A lysine marks this site on the DUF2087 domain-containing protein from Streptomyces: it sits beside an arginine at the end of a loop, just ahead of a helix that begins with two alanines.

Target: MSQNTDQPSAAARTHEPSDRTPRGVGDLFSGGRLVAIPRKAARREQLLAHLTETLFAPDREYSEPEVNDALRTVHEDCSALRRYLITSGHLTRTRDGSSYRRATTTR

Starting antibody Fv: VH: QVQLVQSGAEVKKPGASVKVSCKASGYTFTDAAIHWVRQAPGQGLEWMGFILAGEGFTNYAQKVQGRVTMTADTSTSTAYMDLRSLRSDDTAVYYCAREDDEDTEVVWGQGTTVTVSS VL: DIVMTQTPLSLSVTPGQPASISCKSSQSLVDVNGDIDVYWYLQKPGQPPQLLIYEVSNRASGVPDRFSGSGSGTDFTLKISRVEAEDVGIYYCMQVLTKPYTFGQGTKVEIK

The predicted pose of the binder on its target:
């Protein structure tokens, strides 16, 4: 059901130029698991953008169990992270909560 | 010690663009975020967005999304805020402010007055 | 957007007397770690804002101990135990939980 089994290959298949390793994001993980949400706004938004980009495909809909499964790969309290991604505007959901998707970035 | 020095006042016509600079000193420029906040005459403070100077990661307030570009030049330790398609309600003092996860302080620039009028 | 509502909007204080400023948010400001992302700033006349209090109750470097912050959830308070002439200016609360990060309307503090 969840497609999070591709996490290692996602990192390998997205080759960034040498200047793209986010400084604060790697420091937030231990053994691939998130240990803390940054207190400071800029680093926190960086983390949420990182989680959105790495865990969720654009233009795809997810059920709540699918969102939870993806988030559980990095943090046990997936409900808190899911709420954070919604309130921050990185994910949107239907009023009844039946479908989630990445928010469209305005550029 | 930590200091942010901004470019001088600007007078612009509606439809023009403005680019405000913010030169940083006294800390490692690439370790911190630069926020941009504006204040219209007689009004409160309005957050516009930030840039992580080392990574170039940006995040903008929805109200200015599409009209603003924030950049950082690590070789000169200078952040820039470029606001396009100016309107009269963009008249404000524009501030840059440094914030870092490892500091308990936020340091602000002196402000740059931008006046948009015909 | 999270609305930050300050009361009062203006305050006239005799030197040496206490002052109290309220800030209420339109929703809880508790993050996923249980931390609260509320800041207090002072903008003195003709100056940029300066940080007084971070994360509800922590004084920024160099801020006198007559300033204290408190609160939880949606209700926050800045107190000045003895107002001095140098405390004149506009006080703002700010939330940095979710974008857009928002300020209260400001509370102007004057000496009478």
């Amino acid at each position: 059901m969840s497609q999070n089994t591709d996490q290692p290959s996602a990192a390998a298949r997205t080759h960034e130029p040498s200047d793209r390793t986010p400084r604060g994001v790697g420091d937030l993980f231990s053994g691939g698991r998130l240990v803390a949400i940054p207190r400071k706004a800029a680093r926190r938004e960086q983390l949420l953008a990182h989680l959105t980009e790495t865990l969720f495909a654009p233009d795809r809909e997810y059920s709540e169990p699918e969102v939870n499964d993806a988030l559980r790969t990095v943090h046990e309290d997936c409900s808190a992270l899911r709420r954070y991604l919604i309130t921050s505007g990185h994910l949107t959901r239907t009023r009844d909560g039946s479908s989630y998707r990445r928010a469209t970035t305005t550029r | 010690q930590v200091q942010l020095v901004q470019s001088g006042a600007e007078v612009k016509k509606p439809g023009a663009s403005v680019k405000v600079s913010c030169k940083a000193s006294g800390y490692t420029f690439t370790d911190a975020a630069i926020h941009w906040v504006r204040q219209a005459p007689g009004q409160g403070l309005e957050w516009m967005g930030f840039i992580l100077a080392g990574e170039g990661f940006t995040n903008y307030a929805q109200k200015v999304q599409g009209r603003v570009t924030m950049t950082a030049d690590t070789s000169t330790s200078t952040a820039y805020m470029d606001l396009r398609s100016l309107r009269s309600d963009d008249t404000a003092v524009y501030y840059c402010a440094r914030e870092d996860d490892e500091d308990t302080e936020v340091v602000w620039g002196q402000g740059t007055t931008v006046t948009v009028s015909s | 957007d999270i609305v930050m509502t300050q009361t009062p909007l203006s305050l006239s204080v005799t030197p040496g007397q206490p002052a109290s400023i309220s800030c209420k948010s339109s929703q809880s400001l508790v993050d996923v770690n249980g931390d609260i992302d509320v800041y207090w700033y002072l903008q003195k006349p003709g100056q940029p804002p300066q940080l007084l209090i971070y994360e509800v109750s922590n004084r920024a470097s160099g801020v006198p101990d007559r300033f204290s912050g408190s609160g939880s959830g949606t209700d926050f308070t800045l107190k000045i135990s003895r107002v001095e002439a140098e405390d004149v200016g506009i006080y703002y609360c700010m939330q940095v939980l979710t974008k857009p990060y928002t300020f209260g309307q400001g509370t102007k503090v004057e000496i009478k």

Numbering is sequential along each chain; binder residues carry VH or VL, and unprefixed residues are the target's. All structures and outcomes here are computed, so they are plausible but unmeasured.

At the start, VH F50, VH L52 and VH F57 cover the helix from A42 to A49, and VH E99 lies against that lysine, K40. Each candidate is built on the baseline, the best design so far, and judged against it.

## Candidate 1

With VL V32->S + VL K99->L, predicted binding comes out far stronger than for the starting design. VL V32 rests on I37, A80 and Y84; serine keeps only Y84, adding a hydrogen bond from its backbone. VL K99 merely grazes E45 and S88, whereas leucine settles against A41 and E45, plausibly a better nonpolar fit. The pose shifts and VL D37 loses its salt bridge to R44. Neither substitution can be credited alone, and both enter the baseline.

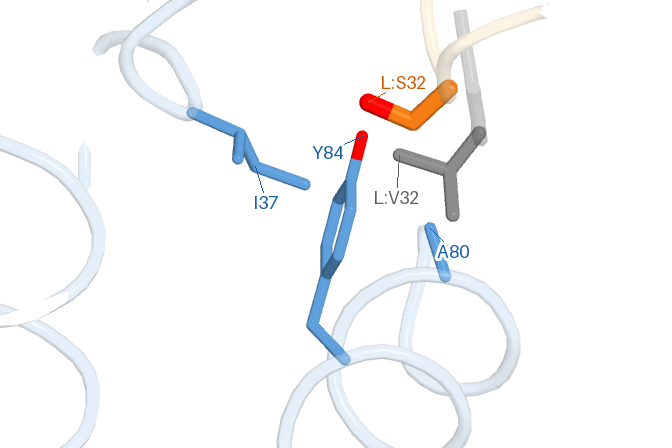
VL V32->S near I37, A80 and Y84, the old binder overlaid on the new pose, with the old side chain gray, the new orange and the target blue. These views use one predicted model apiece and draw its polar contacts as dashes; the discussion ignores those that don't recur across predictions.

## Candidate 2

The VH F50->W + VH G54->A variant is expected to bind far worse. In the baseline, VH F50 lies on A42 and E45, while VH G54 makes no lasting contact. The variant cannot be placed reliably, so crowding by the larger tryptophan is only a guess.

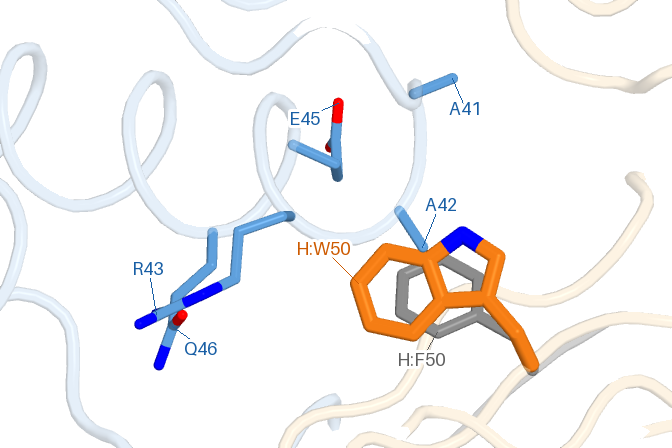
VH F50->W overlaid on the baseline pose, near A41, A42 and E45.

## Candidate 3

Against the baseline, VH D31->N + VH T104->D + VL D35->S is predicted to make a better binder. Both VH positions lack steady contacts in the baseline; now the asparagine leans on R23 and the aspartate forms a salt bridge with K40. The serine gives up the VL D35 bridge to R39. Negative charge may be more useful beside K40, though that change is not isolated. All three are carried forward.

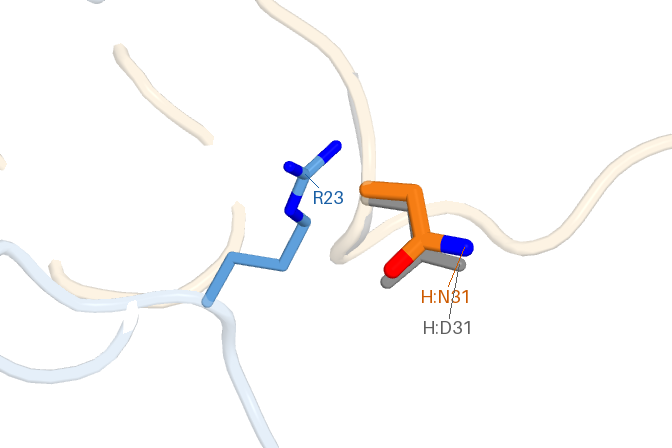
VH D31->N beside R23.

## Candidate 4

VH F50->L + VH D101->F + VL V96->F greatly destabilizes the modelled complex. Leucine loses the hold of VH F50 on A42 and E45. VH D101 lies along P38 to K40, hydrogen-bonding to the R39 and K40 backbone; a phenylalanine side chain cannot make those bonds, and it meets A42, R43 and Q46 in a shifted pose. VL F96 firms up a faint A41 contact and bonds to R44 through its backbone, apparently too little compensation.

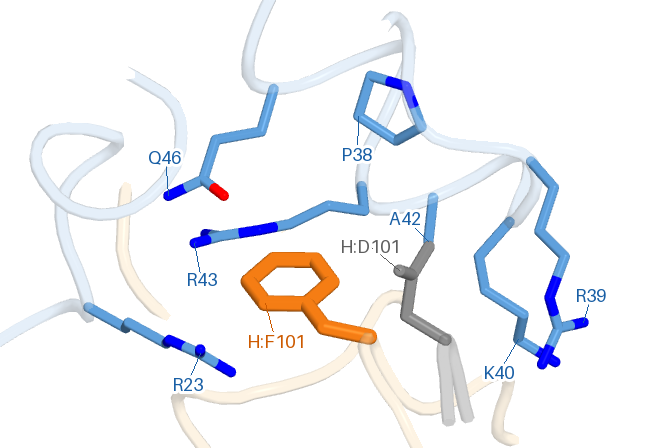
VH D101->F with P38, R39, K40, A42, R43 and Q46.

## Candidate 5

Predicted binding strength for VH E55->D + VL V96->I seems level with the baseline, which stays. The shorter acid still touches G24 and bonds to Q46, but loses the R43 salt bridge and the G24 backbone bond. Isoleucine trades a glancing A41 contact for packing against K40, so gains and losses may cancel.

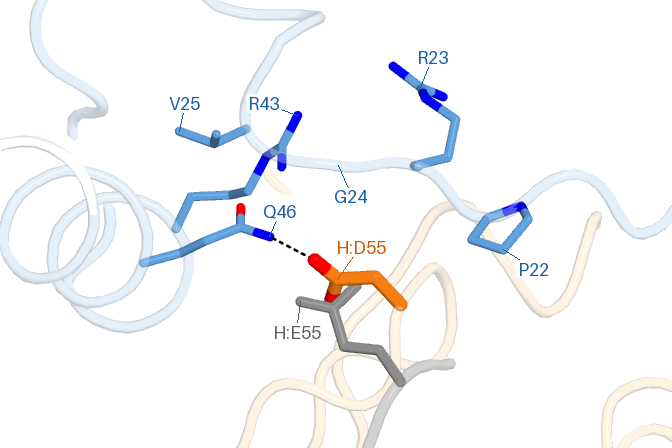
VH E55->D near G24, R43 and Q46.

## Candidate 6

With VH D101->W + VL D31->Y, computed binding comes out far weaker. Tryptophan leaves the P38 to K40 loop for R43 and Q46, and the pose shifts, taking VH L52 off A42 and R43. Tyrosine replaces marginal contacts with packing on P38 and R39 and bonds to the I37 and P38 backbone. As in candidate 4, losing the loop-bound VH aspartate is a plausible cause.

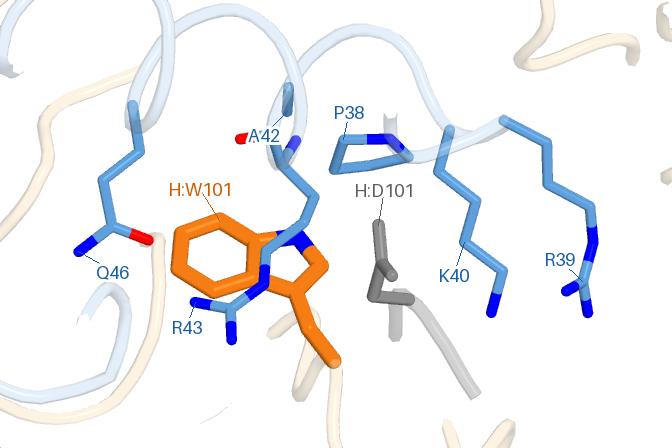
VH D101->W with P38, R39, K40, R43 and Q46.

## Candidate 7

The VH F50->W + VL V30->L variant is predicted to bind far worse. No dependable pose emerges to explain why. VL V30 has no steady contact to lose, so suspicion falls on replacing the ring that covers A42 and E45.

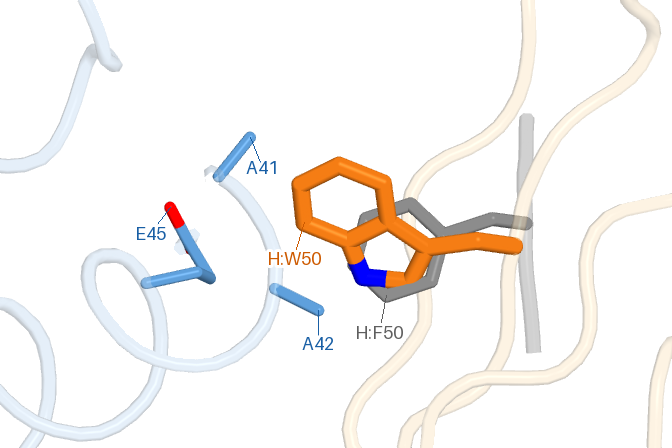
VH F50->W near A41, A42 and E45.

## Candidate 8

Against the baseline, VH L52->W + VL L97->D + VL Y101->I is predicted to leave a much poorer binder. VH L52 spans A42, R43 and Q46, but tryptophan retains only R43. Isoleucine loses the tyrosine's A41 contact, while VL D97 preserves the bond to R44, which comes from its backbone. Thinner coverage of the helix may account for the drop.

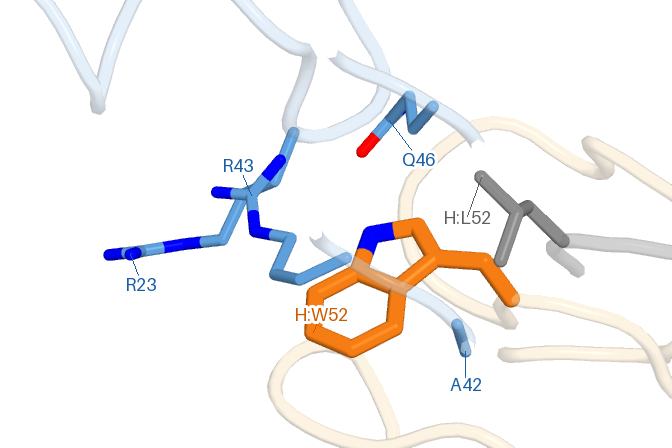
VH L52->W near A42, R43 and Q46.

## Candidate 9

VL S32->W + VL T98->F leaves the modelled complex about as stable as before, and is not kept. Tryptophan exchanges the serine's hydrogen bonds to Y84 for packing across A80, R83, Y84 and T87. Phenylalanine also meets Y84, where threonine only skims A41 and T87. VH D101 loses part of its loop contact, perhaps offsetting the added surface.

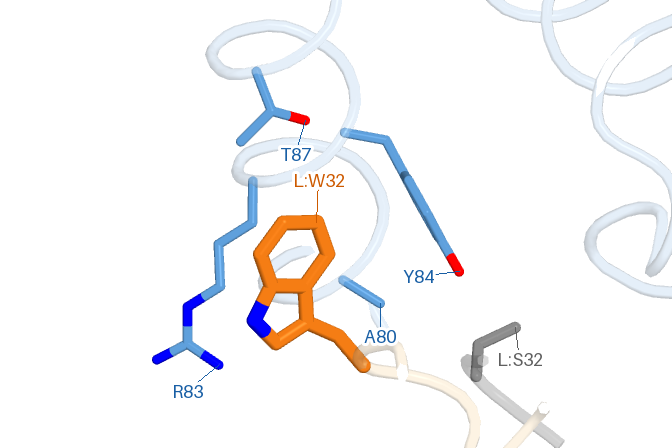
VL S32->W near A80, R83, Y84 and T87, the old binder overlaid on the new pose.

## Candidate 10

Computed binding strength for VH L52->H + VL Y39->R + VL L99->Y seems far lower than for the baseline. Two leucines that lie on the helix become more polar rings, and a tyrosine at the edge of K40 becomes positively charged. Poor fit and repulsion are both possible, but the variant's placement is too uncertain to tell.

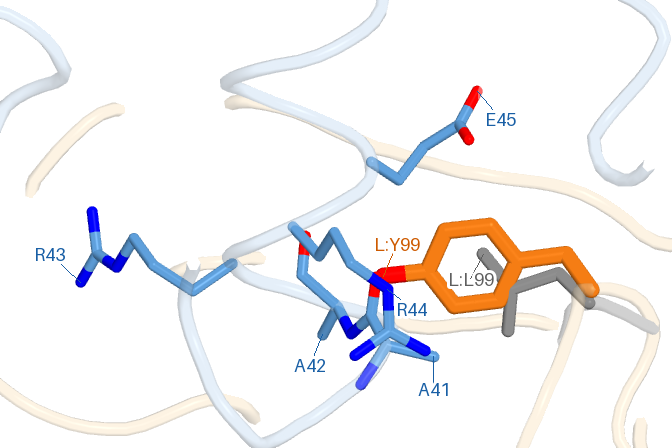
VL L99->Y overlaid on the baseline pose, near A41, R44 and E45.

## Candidate 11

With VH F50->W + VL D31->Y, predicted binding comes out far weaker. The baseline phenylalanine covers A42 and E45, and the aspartate only brushes R39 and Y84. Like every variant carrying VH W50, this one has no trustworthy pose, which suggests that the helix leaves little room there.

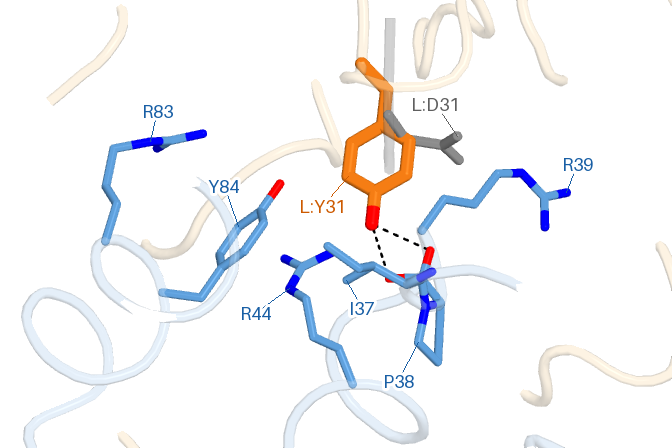
VL D31->Y near I37, P38, R39 and Y84.

## Candidate 12

VL Y39->P + VL L99->D destabilizes the modelled complex. Aspartate gives up the leucine's packing on A41 and E45 and brings a negative charge close to E45, likely a greater cost than its new salt bridge to R107 repays. Proline removes a slight K40 contact and may also strain the binder's backbone.

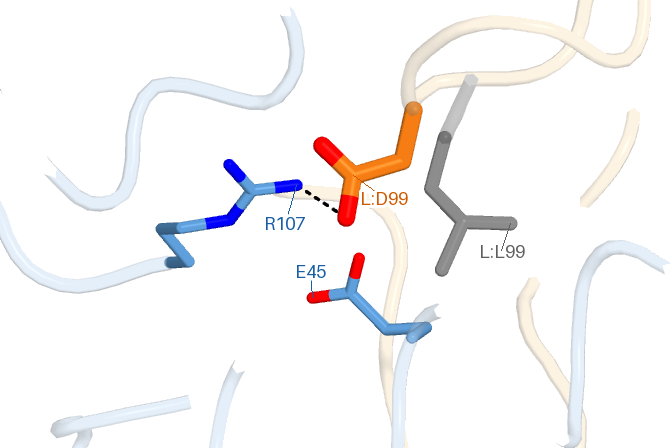
VL L99->D with E45 and R107, the old binder overlaid on the new pose.

## Candidate 13

The VH N31->D + VL S32->F + VL L99->V variant is expected to bind about equally, so the baseline stands. Aspartate stays with R23, now through a bond from its own backbone. Phenylalanine loses the serine's side-chain bond to Y84 but adds I37, D77 and A80. Valine keeps E45 and drops A41. These trades appear to balance.

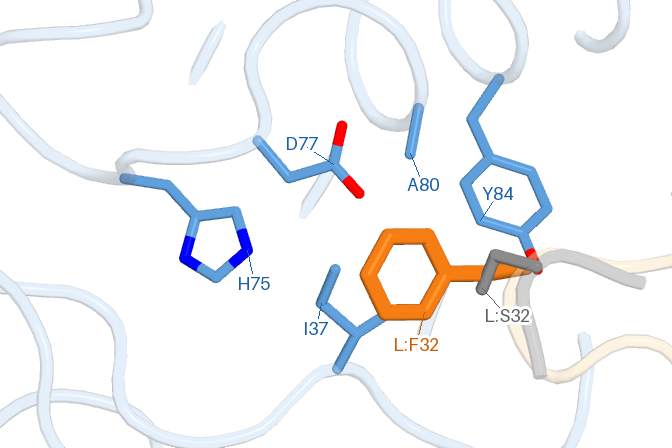
VL S32->F near I37, D77, A80 and Y84.

## Candidate 14

Against the baseline, VH E55->D + VL E55->D is predicted to give a better binder, and both are carried forward. VL D55 retains the salt bridge to R39. VH D55 keeps its G24 packing and Q46 bond but, as in candidate 5, loses the R43 bridge and the G24 backbone bond. The contacts do not explain the gain.

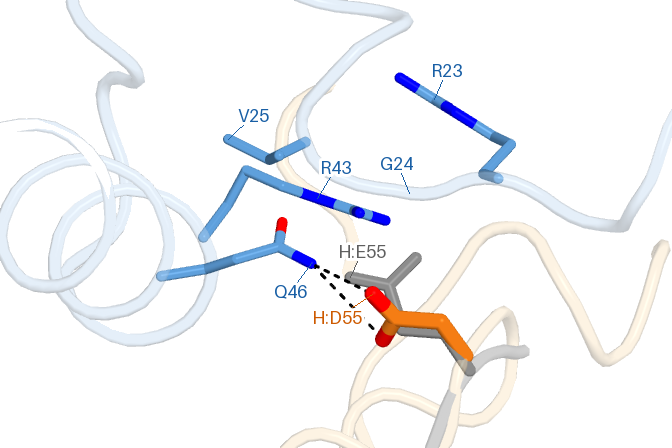
VH E55->D with G24, R43 and Q46.

## Candidate 15

VH D104->Y + VL V96->F destabilizes the modelled complex. In this baseline, VH D104 forms salt bridges with both R39 and K40; neutral tyrosine scarcely reaches K40, and VH D101 loses P38 and R39 as well. Phenylalanine sits more firmly on A41 than valine does, but the lost charge pairing probably outweighs that.

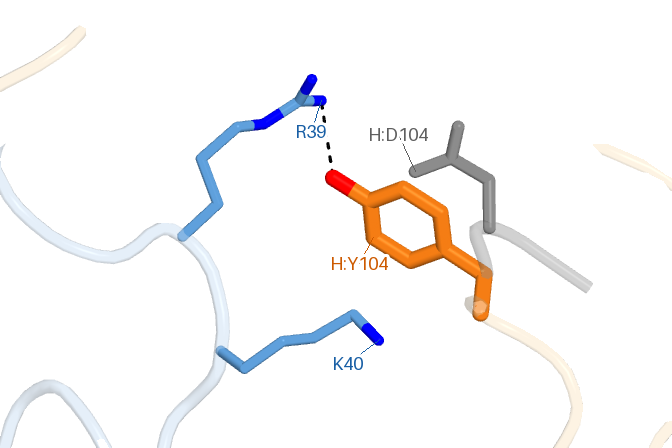
VH D104->Y beside R39 and K40.

## The resulting design

The best design combines candidates 1, 3 and 14, and is predicted to bind far better than the start, through a confidently modelled interface.

Final Fv: VH: QVQLVQSGAEVKKPGASVKVSCKASGYTFTNAAIHWVRQAPGQGLEWMGFILAGDGFTNYAQKVQGRVTMTADTSTSTAYMDLRSLRSDDTAVYYCAREDDEDDEVVWGQGTTVTVSS VL: DIVMTQTPLSLSVTPGQPASISCKSSQSLVDSNGSIDVYWYLQKPGQPPQLLIYDVSNRASGVPDRFSGSGSGTDFTLKISRVEAEDVGIYYCMQVLTLPYTFGQGTKVEIK

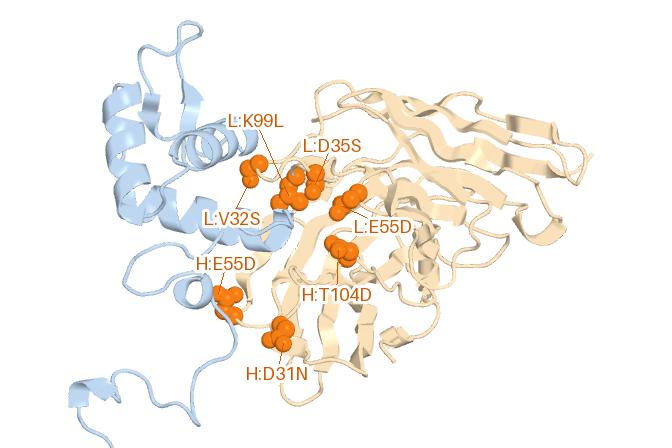
The whole final complex, target pale blue and binder pale orange, with side chains that differ from the start as orange spheres.

## What the target wants

The predictions favor acids around R39 and K40: VH D101 to hydrogen-bond the loop's backbone, and VH D104 and VL D55 to pair with its charges. On the helix from A41 to A49, they favor close-fitting hydrophobic and aromatic side chains, namely VH F50, VH L52, VH F57, VL L99 and VL Y101, with hydrogen bonds from VH N59 to E45 and VH D55 to Q46. The Y84 edge looks more permissive: VL S32 suits it, but candidates with aromatic rings there are predicted to do about as well.

The predictions argue against tryptophan or leucine in place of VH F50, rings in place of VH L52, VH D101 or VH D104, and an acid facing E45 in place of VL L99. Every candidate combines substitutions, so these preferences for single positions remain inferences.